An asparagine in a loop of the target, a YjcQ family protein, sits at the center of this site, with several residues of an antibody's heavy chain gathered around it. The structures and outcomes described here are computed predictions from a structural model, plausible but not measured by experiment.

Target sequence: MFKSTKEFDSAMKDILVQIRDGIAVNSLSSSIDEGDFNAALAECVDRRYLSGLSYQRTMDGKPHFSLTDVRVTYSGLTFIESH

Starting antibody Fv: VH: QVQLPESGPRLVKPSETLSLTCSVSGESIDWIRRHWTWIRQHPGKGLEWIGNIAYGAEPNYSPSLKTRLTISIDTSKNQFYLRLNSATAADTAVYYCARFRTKIPRKGGGNSGLDVWGQGTTVTVSS VL: DIVMTQSPLSLPVTPGEPASISCRSSQSLLNRRGNNRLDWYLQKPGQSPQLLIYLASNRASGVPDRFSGSGSGTYFTLKISRVEAEDVGVYYCMQSVQNPYTFGQGTKVEIK

Here is the predicted structure of the unmutated complex.
């Protein structure tokens, strides 16, 4: 669980930078807990920083992702540049 | 805990198809950031990566086997599969399934690499 | 394909003494994020391989601290500070920087 909005923003930025640089979602690297990683990825979808990625929550509240052609949006690039 | 038992015939005749199943328990195979991997070991020899598949992606194959090789996933059964067509005696080996993770550690966080292996299954190709 | 070369291929050891195994790659294993995609695996007699070290220097969960990994680029070392009887088996390095993933030939560690 993130302890600050700064930690949460940092996790989102790291995800977006890797995808911008051509890393597939299944190959994304992270140093944070998987639950926190998935929460940050889901937030990137909700904020429309990514296209070609969607999710639905399972009964236990975890996001289950579906991939098509994942790309960083313009707003995602703006987020990378301002954080 | 995640377990990856392999199953399939122990004896395959030459020219027939070698078919193996890896049954994944302890987590769902349709989560992201897992590469479900096949590795084999010939008698008295080292390890050979055969290929892998990730949820929602095309499989990757060893170039030396690519023309005969199919790796596939069945999310409803929580299994992934190896098919190697036109088997020869050179395909005699122990076959392992394994999970590849891409986590980078922070303060001793989780693992990366082939972090879970099946017990292995011996396949002999002989008439 | 990236060729992985281990040395020595056979390593007889006395319990309590240090041991060292090297792994060379035909190409750099350093990816664009600054990680060396080099792992070490141990296959004990009669068992499946098990992960020891990932990303050159990180011990997997449950691996004793007598195991350490180091190196960068094309040359990597696995060290055992004090060999114990349970450490016998075949050690493999593997690169995951590009497909196909490739293993070294293995180093058989056995008690003298």

Numbering runs sequentially along each chain, with no antibody scheme. Each round makes one edit to the best design so far and is judged against it.

## Round 1: heavy Thr102

Heavy Thr102, in CDR-H3, hydrogen-bonds to the backbone of target Leu28. What comes of editing Thr102 to Leu?

The calculation favors the edit, and it is carried forward. Leucine cannot make that side-chain bond and finds no steady contact here, so the contacts leave the gain unexplained.

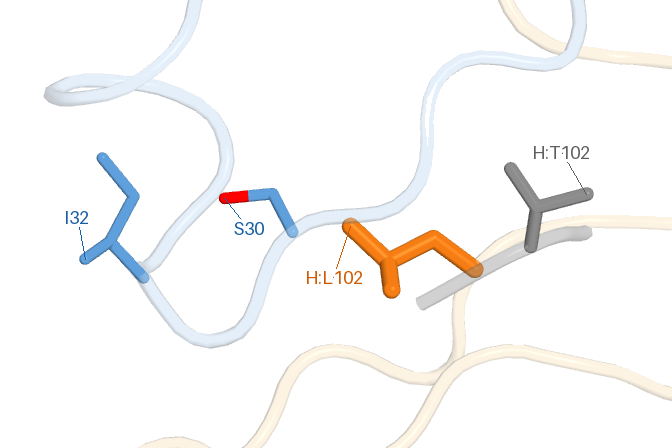
Heavy Thr102 to Leu near target Ser30 and Ile32, with the old binder overlaid on the new pose, the old side chain gray, the new orange and target residues blue. Throughout, dashed lines are the polar contacts of just the one model drawn; a bond that most other predictions lack is treated as absent in the text.

## Round 2: heavy Ser112

Heavy Ser112, in CDR-H3, has no steady target contact. Does Ser112 to Glu matter?

Computed binding goes down, and serine stays. Glutamate makes no lasting contact either, but light Arg33 loses a hydrogen bond to target Ser29. The added charge may disturb neighboring loops.

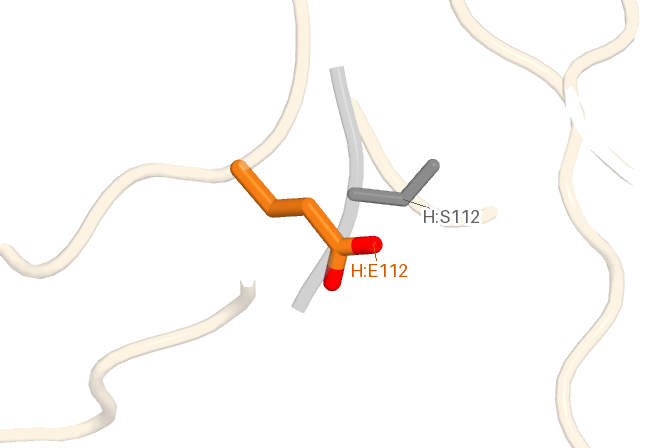
Heavy Ser112 to Glu, with no target residue close enough to draw.

## Round 3: heavy Arg34

Heavy Arg34, in CDR-H1, forms a salt bridge with target Glu34. How does Arg34 to Pro fare?

Computed binding is about level, so arginine remains. Proline packs against target Glu34, and the loop's contacts shift: some with target His64 and Asn26 go, while heavy Asp30 gains a salt bridge to target Lys62. Gains and losses may cancel.

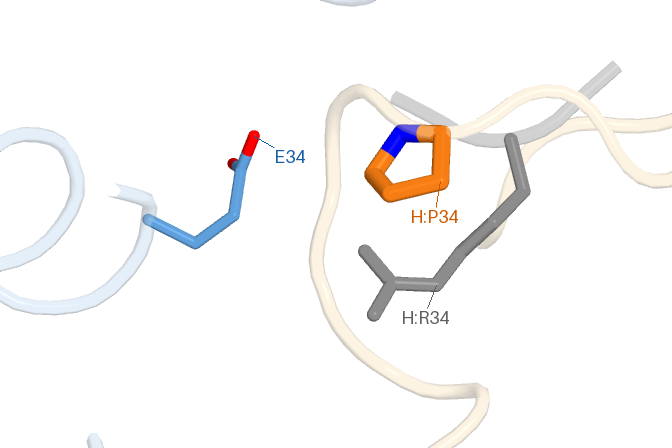
Heavy Arg34 to Pro beside target Glu34.

## Round 4: heavy Asp30

Heavy Asp30, in CDR-H1, packs against target His64 and hydrogen-bonds to it through side chain and backbone. What follows from Asp30 to Glu?

The edit is disfavored by the calculation and dropped. Glutamate only grazes the histidine. The charge is unchanged, so the extra methylene probably spoils the bonding geometry.

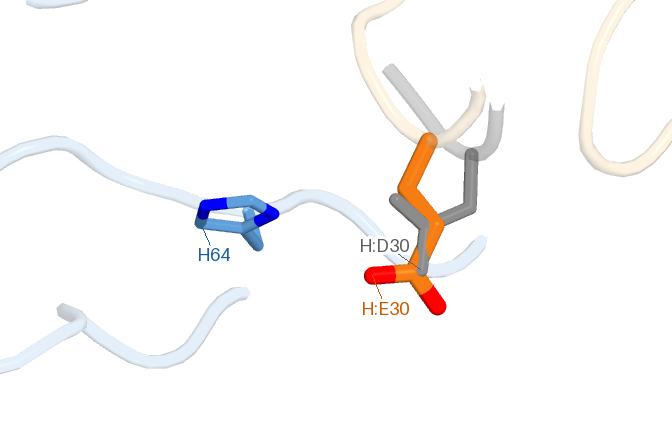
Heavy Asp30 to Glu beside target His64.

## Round 5: light Arg33

Light Arg33, in CDR-L1, makes a salt bridge with target Asp14, lies against Gln18 and hydrogen-bonds to Ser29. What does Arg33 to Thr do?

It lowers computed binding and is set aside. Threonine merely brushes target Ser29, apparently lacking the reach and charge to engage the helix carrying Asp14.

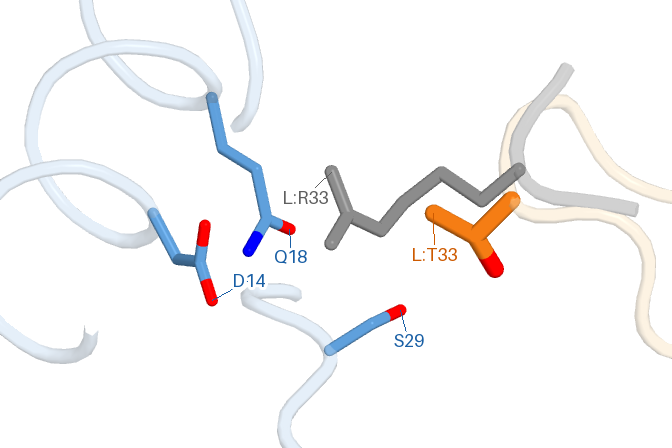
Light Arg33 to Thr with target Asp14, Gln18 and Ser29.

## Round 6: heavy Arg101

Heavy Arg101, in CDR-H3, also forms a salt bridge with target Glu34. What happens with Arg101 to Gly?

Computed binding falls sharply, and arginine is retained. Glycine makes no steady contact, and CDR-H1 rearranges its hold on target Asn26 and His64. Losing the charge pair probably hurts, and glycine may also loosen the loop.

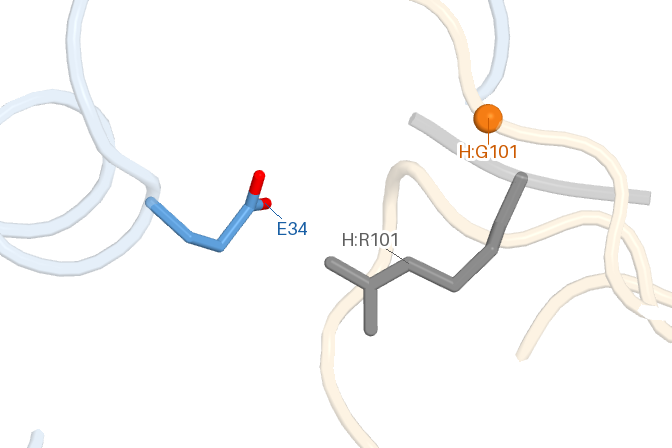
Heavy Arg101 to Gly with target Glu34.

## Round 7: light Leu30

Light Leu30, in CDR-L1, makes no lasting contact with the target. Does Leu30 to Val register?

The calculation is essentially indifferent, and leucine stays. Valine is also out of contact, which likely explains why this modest hydrophobic swap is tolerated.

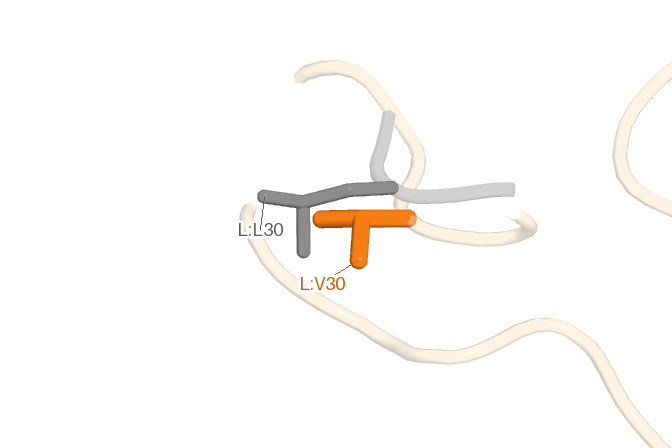
Light Leu30 to Val, with no target residue within drawing range.

## Round 8: heavy Arg34

Heavy Arg34 still pairs with target Glu34. How does Arg34 to Tyr compare?

Computed binding drops, and the edit is discarded. Tyrosine packs against the glutamate, while heavy Asp30 gains a salt bridge to target Lys62 but loses its packing and backbone bond with His64. Proline gave up the Glu34 salt bridge at no clear cost, so the ring's bulk may be the trouble.

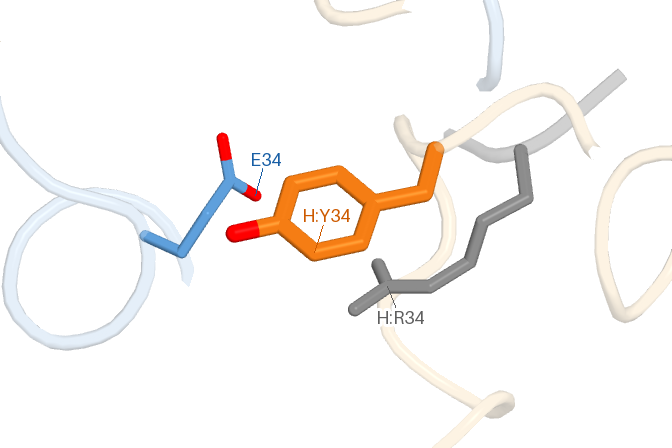
Heavy Arg34 to Tyr beside target Glu34.

## Round 9: heavy Ala54

Heavy Ala54, in CDR-H2, rests against target Asn26. What is the effect of Ala54 to Leu?

The calculation strongly disfavors it, so alanine stays. Leucine still touches the asparagine, but heavy His35 trades its packing there for a hydrogen bond, and heavy Asp30 loses part of its hold on target His64. The space seems too tight for leucine.

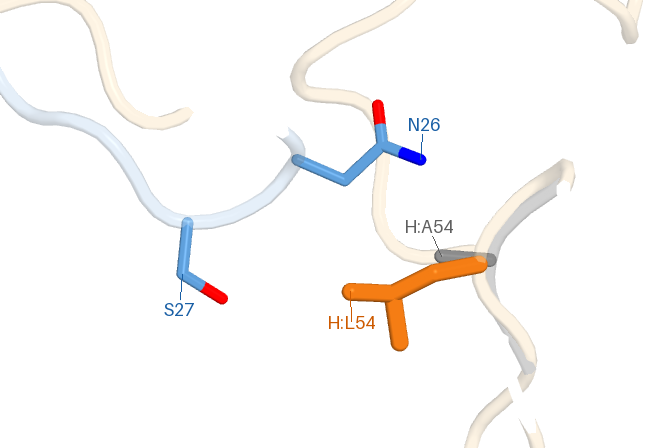
Heavy Ala54 to Leu with target Asn26 and Ser27.

## Round 10: heavy Arg33

Heavy Arg33, in CDR-H1, packs against target Asn26 and Phe37, bonds to Asn26 through its backbone, and hydrogen-bonds to the Leu28 backbone. Where does Arg33 to Leu lead?

Computed binding goes down steeply, and the edit is rejected. The model cannot place this variant reliably, so its contacts are unknown. Leucine presumably cannot match arginine's combination of a long packing surface and a hydrogen-bonding tip.

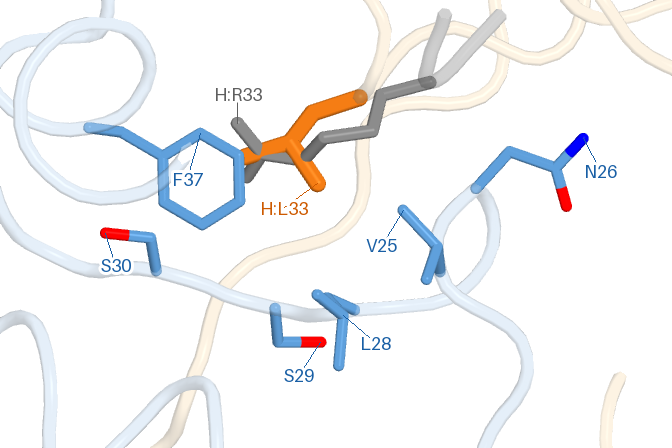
Heavy Arg33 to Leu with target residues including Asn26, Leu28 and Phe37.

## Round 11: heavy Ile32

Heavy Ile32, in CDR-H1, packs against target Phe65. What does Ile32 to Val change?

The result is a large fall in computed binding, and isoleucine is kept. Valine still meets the ring, though heavy Asp30 loses its backbone bond to target His64. Being a carbon smaller, valine may underfill this hydrophobic spot.

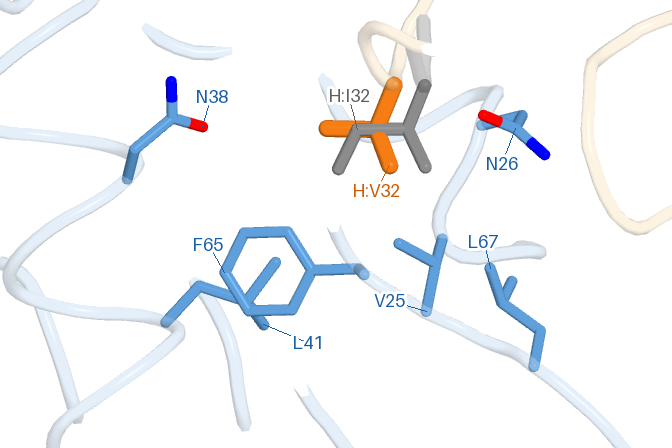
Heavy Ile32 to Val among target residues including Val25, Leu41, Phe65 and Leu67.

## Round 12: heavy Tyr55

Heavy Tyr55, in CDR-H2, hydrogen-bonds through its backbone to target Asn26. How does Tyr55 to Val turn out?

Computed binding goes up, and valine joins Leu102 in the best design so far. The backbone bond survives, as it needs no ring. No new contact explains the gain, though a compact side chain may fit more easily.

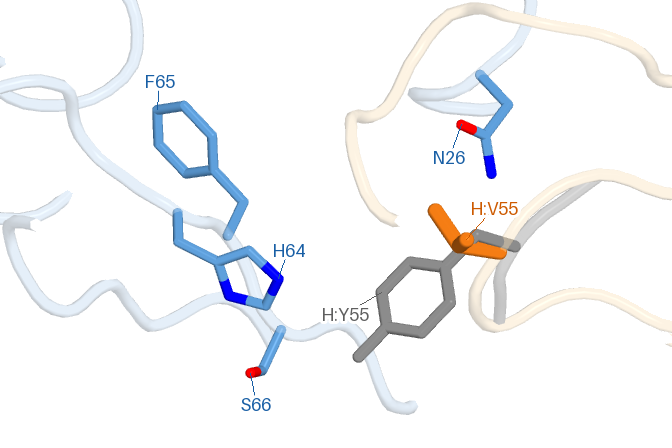
Heavy Tyr55 to Val with target Asn26, His64, Phe65 and Ser66.

## Round 13: light Asn99

Light Asn99, in CDR-L3, has no steady partner on the target. What about Asn99 to Asp?

Computed binding hardly moves, and asparagine remains. Aspartate finds no partner either, so its charge probably lies too far away to matter.

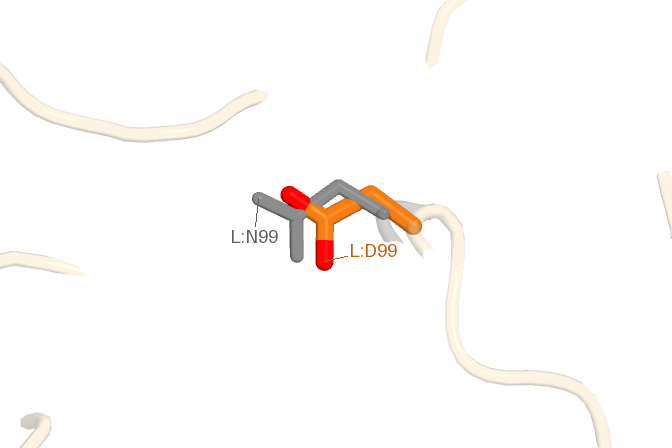
Light Asn99 to Asp, with no target residue near enough to show.

## Round 14: heavy Gly56

Heavy Gly56, in CDR-H2, makes no steady target contact. What results from Gly56 to Ala?

This edit is heavily disfavored by the calculation, and glycine stays. The new methyl group packs against target Leu67, but an added contact need not help. It may crowd the target, or the loop may need a backbone shape that suits only glycine.

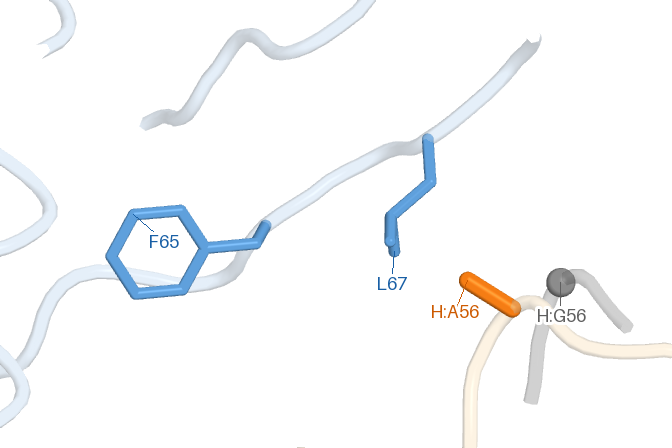
Heavy Gly56 to Ala with target Phe65 and Leu67.

## Round 15: heavy Ser112

Heavy Ser112 remains out of contact. With heavy Val55 now present, how does Ser112 to Glu fare?

Computed binding again declines, so serine is kept. Glutamate still has no steady partner, and this time heavy Ile104 loses its packing against target Ser30 and Ser31. Both attempts suggest an indirect disturbance along this target loop.

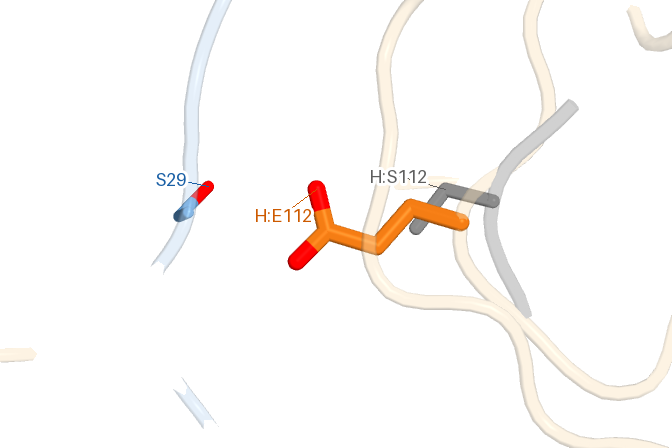
Heavy Ser112 to Glu near target Ser29.

## Round 16: heavy Trp31

Heavy Trp31, in CDR-H1, lies against target Lys62, Pro63 and His64. What comes of Trp31 to Leu?

The calculation favors leucine, which is carried forward. It only skims target Pro63 and His64, so added contact cannot explain the gain. Removing the bulky ring may let the loop settle more comfortably.

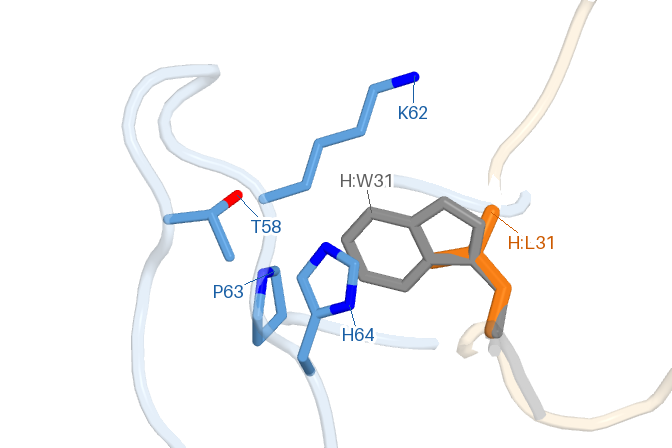
Heavy Trp31 to Leu with target Thr58, Lys62, Pro63 and His64.

## Round 17: light Asn99

Light Asn99 still has no steady contact. With heavy Leu31 in place, what does Asn99 to Asp do?

Computed binding is much the same, and the edit is not kept. Aspartate stays out of contact. Elsewhere, heavy Lys103 gains a hydrogen bond to the backbone of target Ile32, without evident benefit.

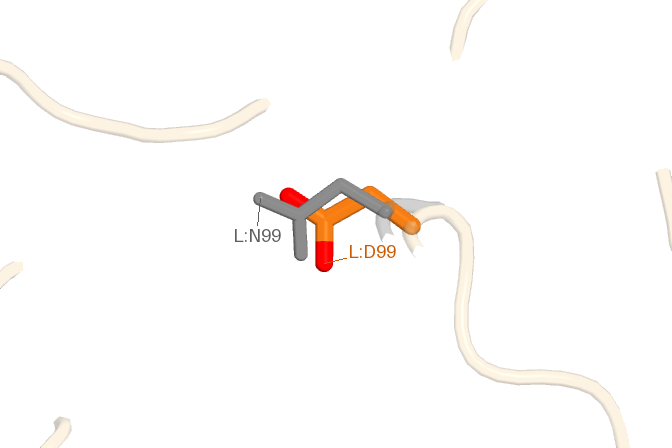
Light Asn99 to Asp, with no target residue close enough to appear.

## Round 18: light Asn35

Light Asn35, in CDR-L1, has no lasting target contact. Does Asn35 to Tyr make a difference?

The calculation shows no clear preference, so asparagine stays. Tyrosine gains no steady contact, and heavy Asp30 loses a hydrogen bond to target His64 at little apparent cost.

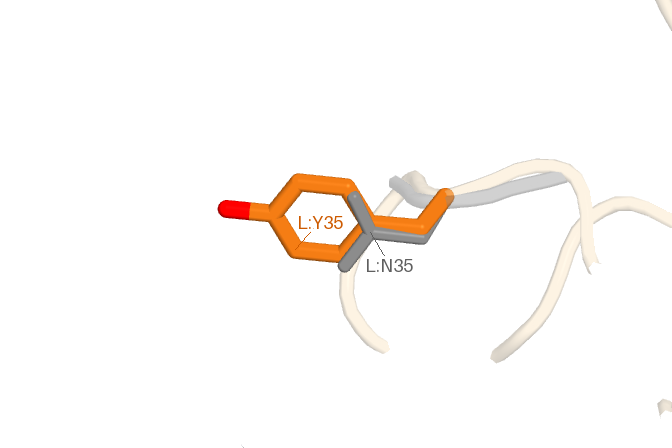
Light Asn35 to Tyr, with no target residue in drawing range.

## What the target wants

The best design overall carries heavy Thr102 to Leu, Tyr55 to Val and Trp31 to Leu. Its computed binding is far better than the start's, and its interface is predicted with confidence.

Final antibody Fv: VH: QVQLPESGPRLVKPSETLSLTCSVSGESIDLIRRHWTWIRQHPGKGLEWIGNIAVGAEPNYSPSLKTRLTISIDTSKNQFYLRLNSATAADTAVYYCARFRLKIPRKGGGNSGLDVWGQGTTVTVSS VL: DIVMTQSPLSLPVTPGEPASISCRSSQSLLNRRGNNRLDWYLQKPGQSPQLLIYLASNRASGVPDRFSGSGSGTYFTLKISRVEAEDVGVYYCMQSVQNPYTFGQGTKVEIK

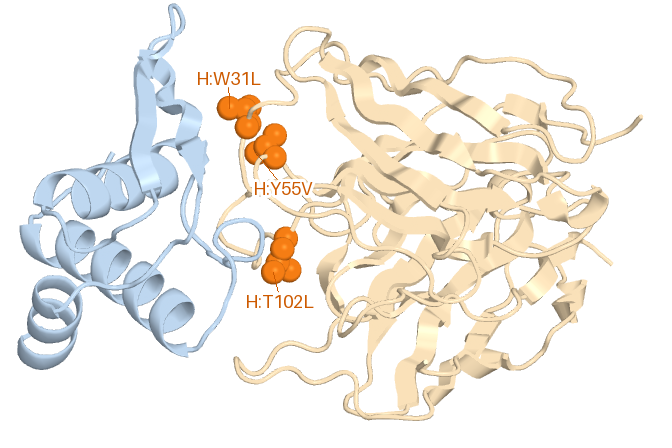
The final complex, with the target pale blue, the binder pale orange and the side chains that differ from the start as orange spheres.

Around target Asn26, the predictions favor a long, hydrogen-bonding arginine at heavy 33, a small alanine at heavy 54 and a backbone bond from heavy 55, with heavy His35 packed alongside. They favor isoleucine at heavy 32 against target Phe65, and the short aspartate at heavy 30 against His64.

In the model, the target's acidic residues are best met by arginines: heavy 101 for Glu34 and light 33 for Asp14. Heavy Arg34 also pairs with Glu34, though proline does about as well. Along target Ser29 to Ser31, the final model shows packing by heavy Leu102, Ile104 and Arg106, with a backbone bond from Ile104.

The predictions prefer leucine at heavy 31 and valine at heavy 55 to the original aromatics. They argue against added bulk at heavy 54 or 56, tyrosine at heavy 34 and glutamate at heavy 30 or 112, and are indifferent to the edits tried at light 30, 35 and 99.